# Shaping a minibinder for an Apea-like HEPN domain-containing protein

The target is a bacterial Apea-like HEPN domain-containing protein.

Target sequence: MPSRSDNTSKWKDLSQIDYFGLFIKNWLAFNSWYRGHHPNLESDRHCIEAIKNTQDARNSAYIIFNRLLTGTGKDAISFRDNLDGLATSLSRVTLTVPPRGTPTVPAYIGALSFNNALIDKSSTNYQNLIRTSGQHHKISIGSIFVIDDSETLYKGSLELIYQIRCLLFHGDLEPSDENHQIVKYAYLVINAIMENL

Starting binder: GRFSRAFQRRFRRFLDFLDRFFRALRRRARKNPKKAWRLFYRFLRALDDEFDDLFPPDDDGEDGSLRALDRLEDLLAELIAELS

In silico complex, binder last:
């Protein structure tokens, strides 16, 4: 199948540039927010780990994520649709990130996907995170079922969006139609959180 | 918050420069998408290089952050001019 980037020169599409810009602006605002919450941590990676692992009233981003994930209103339905859109858009490409681990924070390894982002590599209970269609207490995201656990989904979603930011900022995210959809859904997910902080 | 009101005003000004840059990119992308893409990635590399200075870990004061914002704004002005 011919490449869509070769066929359309999608940079000319104003809506696609808008999502790249919107995502960058939103990430910078989010970055300012989490750096303000962790002023003593040395690196962006450590700050993200701290935000991922603070899953209570001390972290308003988690509280908002949980409310949107579990709610019944239009904003919650839209949020879950955007998580599904992010998962679906990522399934159409294979994006691989360079390892960026630290002694205390393992590198992300493998193709960028919800499945890989949700796997707790340090856990002996890996199968407890991934669900089949016949199991209870599950949420459908893209082509997978995962345990309906706001903490797990929050950590995985945040890791995915952080990795997308890293790919973008390092020039590793070419402006294909598929990558523009990824950035769109990453923006929509993080923006829903940012609007409510 | 952690950051002074003066820094917050400068950060918002930087975001306004960024909005102007993306508008200029959109206009240029219709005529010369390859140039628009090149200038977009020049900015992203510079932003990545400045990233740790923008929000440093702590008690060093805000002078490094303000200088990083100055450098990024100067670059944005240069890129906007190249997009004209």
């Amino acid at each position: 199948m011919p490449s869509r980037s070769d066929n359309t020169s999608k940079w000319k599409d104003l809506s696609q540039i808008d999502y790249f810009g919107l995502f960058i602006k939103n990430w910078l605002a989010f970055n300012s927010w989490y750096r303000g919450h962790h002023p003593n941590l040395e690196s962006d990676r450590h700050c993200i780990e701290a935000i991922k692992n603070t899953q209570d009233a001390r972290n308003s981003a988690y509280i908002i994520f949980n409310r949107l994930l579990t709610g019944t209103g239009k904003d919650a339905i839209s949020f879950r649709d955007n998580l599904d859109g992010l998962a679906t858009s990522l399934s159409r490409v294979t994006l691989t990130v360079p390892p960026r681990g630290t002694p205390t924070v393992p590198a992300y390894i493998g193709a960028l996907s919800f499945n890989n982002a949700l796997i707790d590599k340090s856990s002996t209970n890996y199968q407890n995170l991934i669900r089949t269609s016949g199991q209870h207490h599950k949420i459908s995201i893209g082509s997978i079922f995962v345990i309906d656990d706001s903490e797990t989904l929050y950590k995985g979603s945040l890791e995915l969006i952080y990795q997308i930011r890293c790919l973008l900022f390092h020039g590793d995210l070419e402006p294909s139609d598929e990558n523009h959809q990824i950035v769109k859904y990453a923006y929509l997910v993080i923006n829903a959180i940012m609007e409510n902080l | 918050g952690r950051f002074s009101r003066a820094f917050q005003r400068r950060f918002r000004r930087f975001l306004d420069f960024l909005d102007r840059f993306f508008r200029a990119l959109r206009r240029r992308a219709r005529k010369n998408p390859k140039k628009a893409w090149r200038l977009f990635y020049r900015f992203l590399r510079a932003l990545d290089d400045e990233f740790d200075d923008l929000f440093p870990p702590d008690d060093d004061g805000e002078d490094g952050s303000l200088r990083a914002l100055d450098r990024l704004e100067d670059l944005l002005a240069e890129l906007i001019a190249e997009l004209s």

Every structure and outcome here is computed rather than measured, so real binding may differ.

## Round 1: F3L, L15I, F51Y

Do the binder changes F3L, L15I and F51Y make it less sticky toward the target? No, it is predicted to be about equally sticky.

On the binder's second helix, Y51 keeps the phenylalanine's contacts and adds hydrogen bonds to target W27 and N31. However, positions 3 and 15 lose faint contacts, and binder D52 loses its salt bridge to target R35. Gains and losses may cancel. The starting design remains the template, the best design so far.

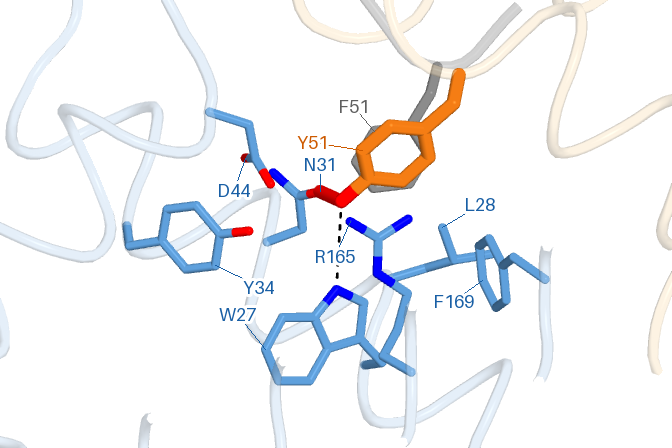
F51Y among target W27, N31, D44 and F169, with the old side chain gray, the new one orange and target residues blue. In every panel, a dashed line is a polar contact in that particular model; the description keeps to bonds found in a majority of the models.

## Round 2: R2E, A29Y, R30N, F40E

What do R2E, A29Y, R30N and F40E do to affinity? They lower it in the prediction, so the template stands.

The variant cannot be placed reliably, leaving only the old contacts as clues. Binder F40 rests against target W11, F20, I24 and L168. A charged glutamate probably suits that oily patch poorly, though the other changes may contribute.

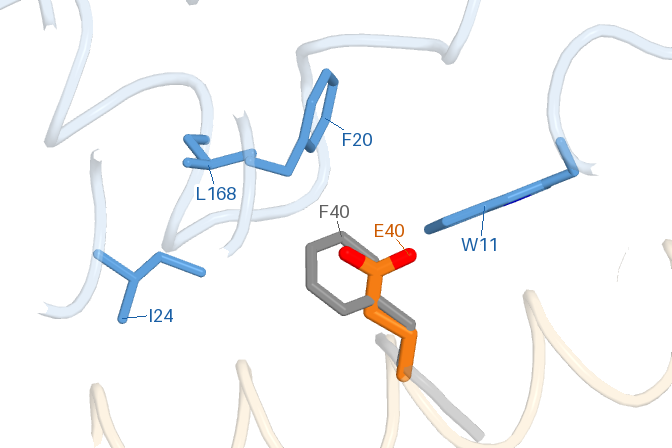
F40E, laid onto the earlier design's pose, beside target W11, F20, I24 and L168.

## Round 3: D58G

Is D58G neutral as far as binding goes? Yes, it is predicted to be, and it is not kept.

In a binder loop, D58 only grazes target P39 and N40. Flexible glycine forms a backbone hydrogen bond with P39, apparently worth little here.

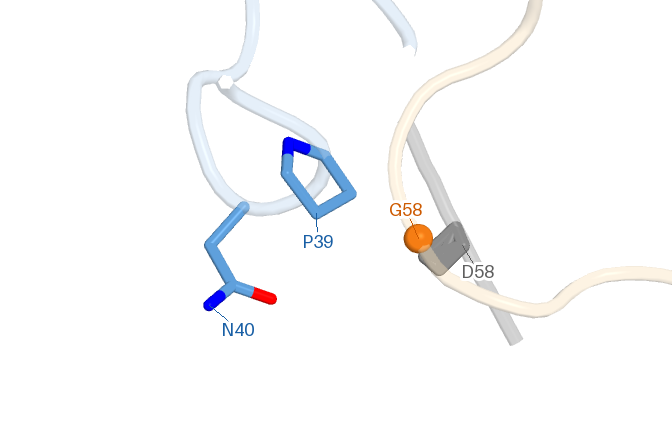
D58G beside target P39 and N40.

## Round 4: Y41H

Is Y41H an improvement or a regression over the template? Neither: modelled binding is on par, and tyrosine stays.

Binder Y41, on the second helix, leans on target G171 and hydrogen-bonds to the backbone of target L173. The shorter histidine merely brushes G171, suggesting that this bond is dispensable.

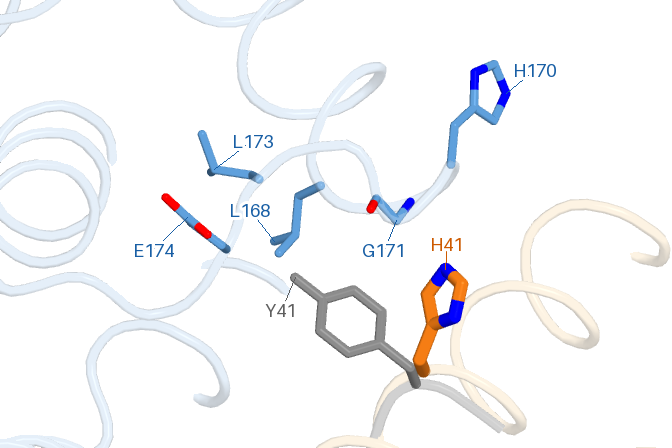
Y41H near target G171 and L173.

## Round 5: F51Y

With F51Y alone, does the binder become less sticky? No, it is predicted to be far stickier, and this becomes the template.

Binder F51 already sits among target N31, D44, R165 and F169. Tyrosine keeps those neighbors, adds packing against target W27 and L28, and hydrogen-bonds to target W27, N31, Y34 and D44. Its hydroxyl probably satisfies polar groups that a bare ring cannot.

Why does round 1 differ? There, the bonds to Y34 and D44 are missing, so F3L, L15I or both apparently mask the benefit. The salt bridge to target R35 disappears in both rounds and cannot explain the difference.

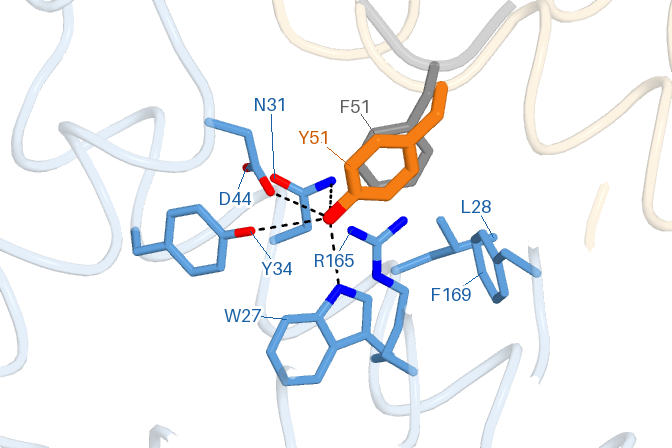
F51Y among target W27, N31, Y34 and D44.

## Round 6: R2E, P33Q, F55Y

What do R2E, P33Q and F55Y do to affinity? They are expected to lower it, and none is kept.

Binder position 2 loosens from target G36, and position 33, on the second helix, leaves target W11. The binder's loop residue Y55 gains hydrogen bonds to target N31 and the L28 backbone but loses its backbone bond to target R35. The losses plausibly outweigh the new bonds, though no single change is isolated.

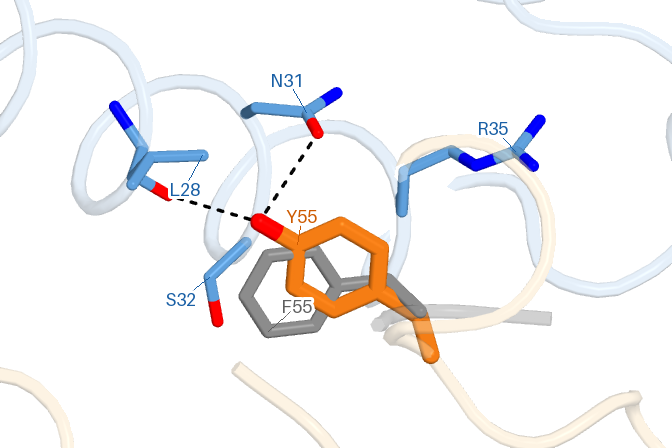
F55Y beside target L28, N31, S32 and R35.

## Round 7: R26Q, K31R, N32D, L44V

Are R26Q, K31R, N32D and L44V neutral together? No, they benefit predicted binding, and all enter the template.

On the binder's first helix, Q26 gives up arginine's salt bridge to target D18 and contact with target L14, but lies against I17 and D18. The smaller binder V44 shifts from target L168 to F169, while positions 31 and 32 make no lasting contact. Binder P33 now reaches target L14, and binder W37 hydrogen-bonds to its backbone. The helices may be seating better, but the credit belongs to the group.

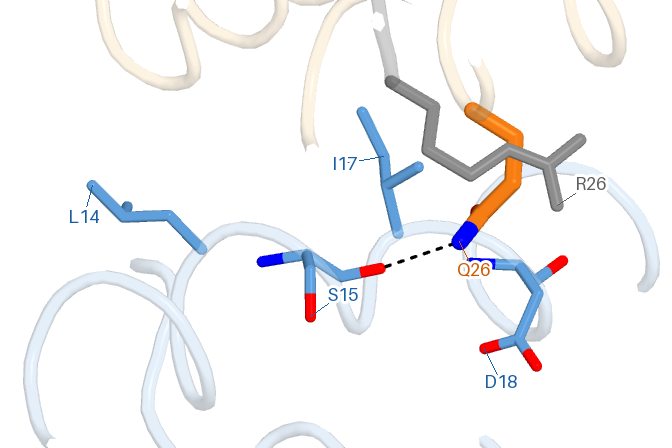
R26Q near target L14, S15, I17 and D18.

## Round 8: G1S, R2A, R20P

Are G1S, R2A and R20P a step forward or back? Neither: computed binding is level, and the template stays.

Binder A2 gains a backbone hydrogen bond with target G36, which S1 skims. Position 20 makes no steady contact, but proline can distort a helix. That may be why binder L15 gains contacts along the first helix while F14 and D19 lose some.

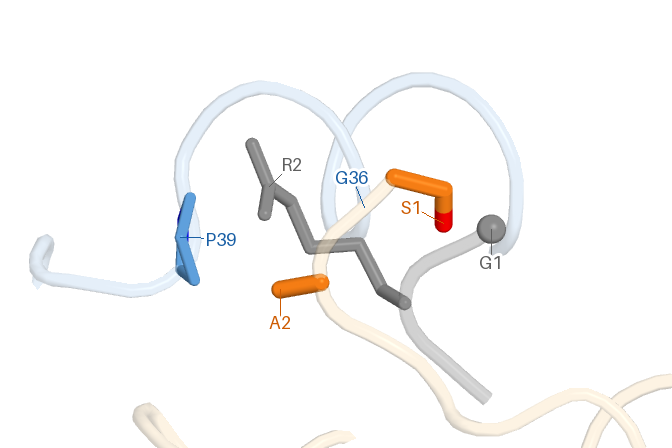
R2A and G1S beside target G36 and P39.

## Round 9: F22V, Y41M, Y51F

Do F22V, Y41M and Y51F make the binder less sticky? Yes, far less in the prediction, so they are dropped.

Without its hydroxyl, binder position 51 loses its hydrogen bonds, along with packing against target L28, R165 and F169. Binder V22 no longer reaches target I24, and M41 lacks the bond to target L173. Round 5 makes Y51F a likely cause, although the others may add to the damage.

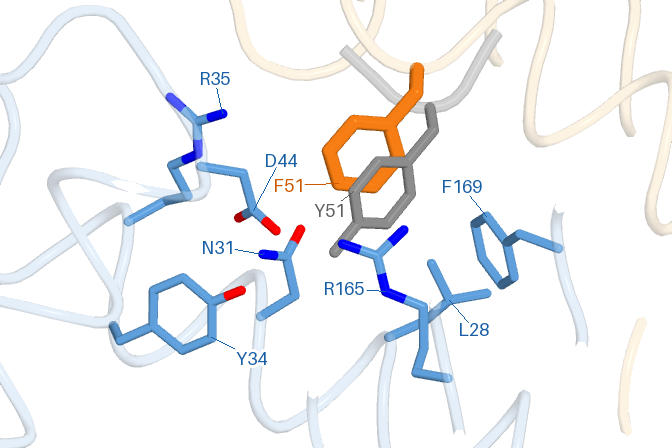
Y51F among target N31, Y34, D44, R165 and F169.

## Round 10: R2G, Q26R, K34A, D58G

What happens to affinity with R2G, Q26R, K34A and D58G? It is predicted to fall, leaving the template in place.

Binder R26 regains its salt bridge to target D18 but loses target I17. Both new glycines give up packing against target P39, while position 34 has no steady contact. Binder P33 and F40 also leave target L14 and I17, respectively. The salt bridge seemingly cannot repay the lost packing.

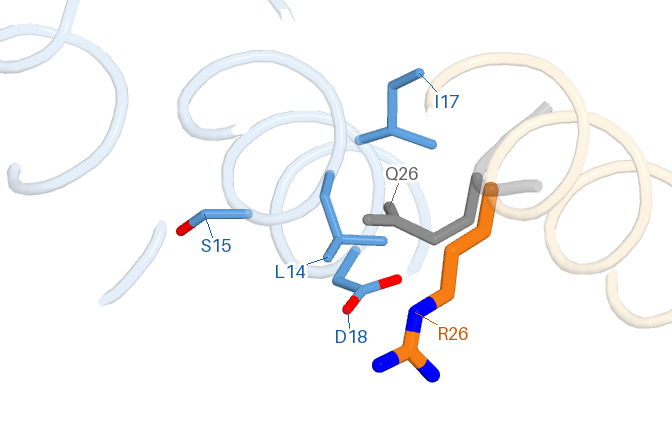
Q26R near target L14, S15, I17 and D18.

## Round 11: F11L, F22Y, Q26V, Y41L

Is the combination of F11L, F22Y, Q26V and Y41L neutral? No, it is highly detrimental to modelled binding and is discarded.

Each replaced binder residue touches the target: F11 at L28 and S32, F22 at G21 and I24, Q26 at I17 and D18, and Y41 around L173. Disturbing them together may be too much, but with no dependable bound structure, the cause stays open.

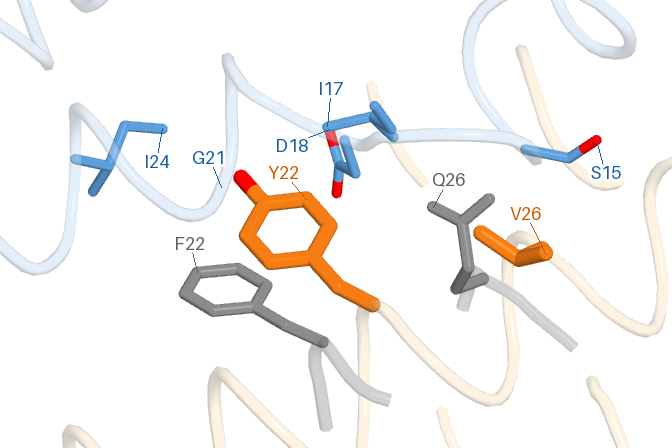
F22Y and Q26V near target I17, D18, G21 and I24.

## Round 12: R31N, A36F, Y41W

Do R31N, A36F and Y41W bring an improvement or a regression? A large regression in predicted binding, so the template holds.

Binder F36 puts a nonpolar ring against charged target D18. Binder W41 meets target L168 but loses L173 and P175, while position 31 stays out of contact. Elsewhere, packing against target L14, I17 and I24 thins, suggesting that added bulk on the second helix disturbs the fit.

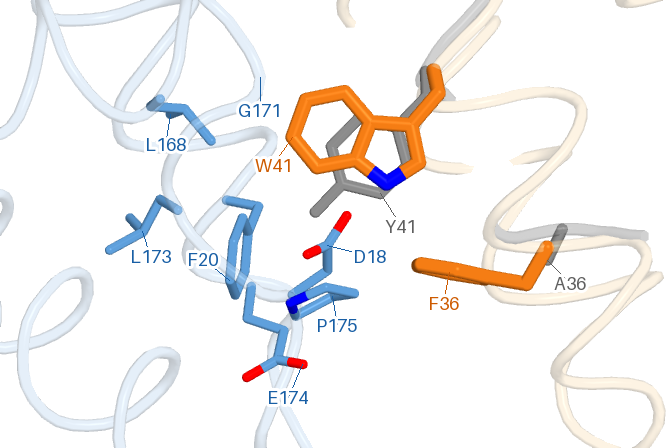
Y41W and A36F with target D18, L168, G171, L173 and P175.

## Round 13: L25Y, W37Y, L47D, F55W

With L25Y, W37Y, L47D and F55W, is the binder less sticky? Yes, it is predicted to be much less so, and none is kept.

No trustworthy placement emerges. In the template, binder L25 and W37 cover target I17, L47 meets target L28 and F169, and F55 lies along target N31, S32 and R35. Burying aspartate at 47 is a plausible problem, but the new rings could also fit poorly.

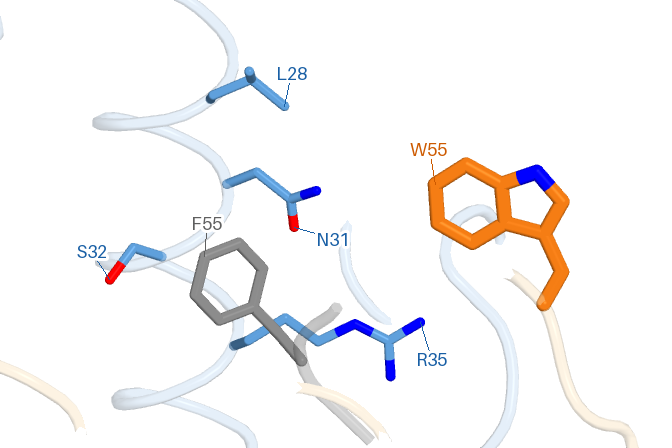
F55W, laid onto the earlier design's pose, beside target N31, S32 and R35.

## Round 14: D48N

What does D48N do to affinity? Nothing meaningful: predicted affinity holds steady, and aspartate stays.

On the binder's second helix, either side chain rests against target F169. Their shapes are similar, so the charge appears unimportant in this template.

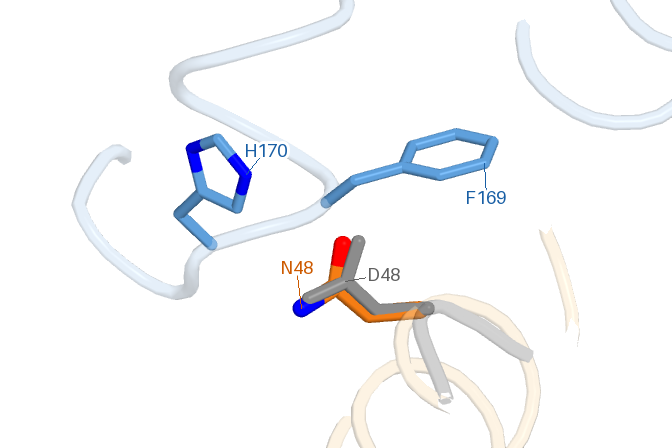
D48N beside target F169 and H170.

## Round 15: G1S, R30E, R45A

Are G1S, R30E and R45A neutral for binding? No, they are predicted to help, and all join the template.

Binder S1 brushes target G36 and H37, E30 grazes target S15, and position 45 makes no steady contact. Binder R2 gains a backbone hydrogen bond with target G36, while F14 leaves target L28 and D58 leaves target P39. These mixed shifts do not clearly explain the gain.

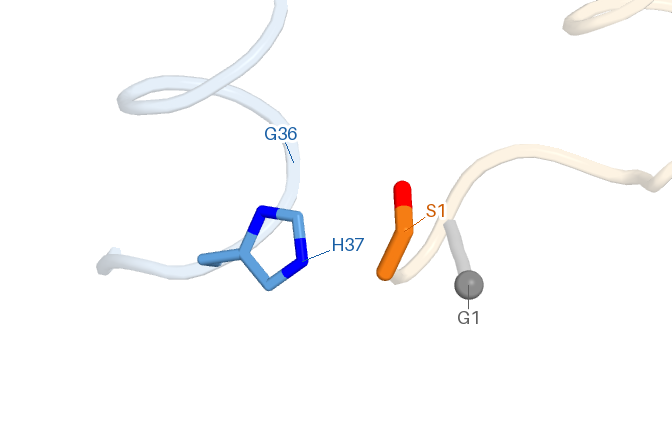
G1S beside target G36 and H37.

## What the target wants

The round 15 design is the overall best, predicted to bind far better than the start. It carries G1S, R26Q, R30E, K31R, N32D, L44V, R45A and F51Y.

Final binder: SRFSRAFQRRFRRFLDFLDRFFRALQRRAERDPKKAWRLFYRFVAALDDEYDDLFPPDDDGEDGSLRALDRLEDLLAELIAELS

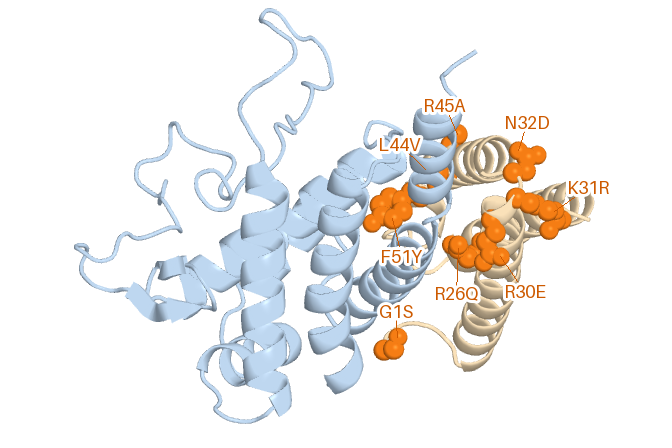
The final complex, with the target pale blue, the binder pale orange and side chains that differ from the start as orange spheres.

Above all, the predictions favor tyrosine at binder position 51, where it combines ring packing with hydrogen bonds to target W27, Y34 and D44. This is the only gain traced to a single change.

Around it, the favored designs keep hydrophobic side chains. Binder F22, L25, W37 and F40 cover the patch around target I17, F20 and I24, while binder P33 meets target W11 and L14. Binder F11, V44 and L47 cover target L28 and F169, and binder F55 lies along target N31, S32 and R35. Glutamine appears preferable to arginine at 26, though it is never tested alone. Histidine at 41, asparagine at 48 and glycine at 58 are each tolerated.

The predictions argue against removing the hydroxyl at 51. More tentatively, since these changes come in groups, they disfavor acidic residues at 40 or 47, extra bulk at 36 and 41, and trading established packing for a new salt bridge or hydrogen bond.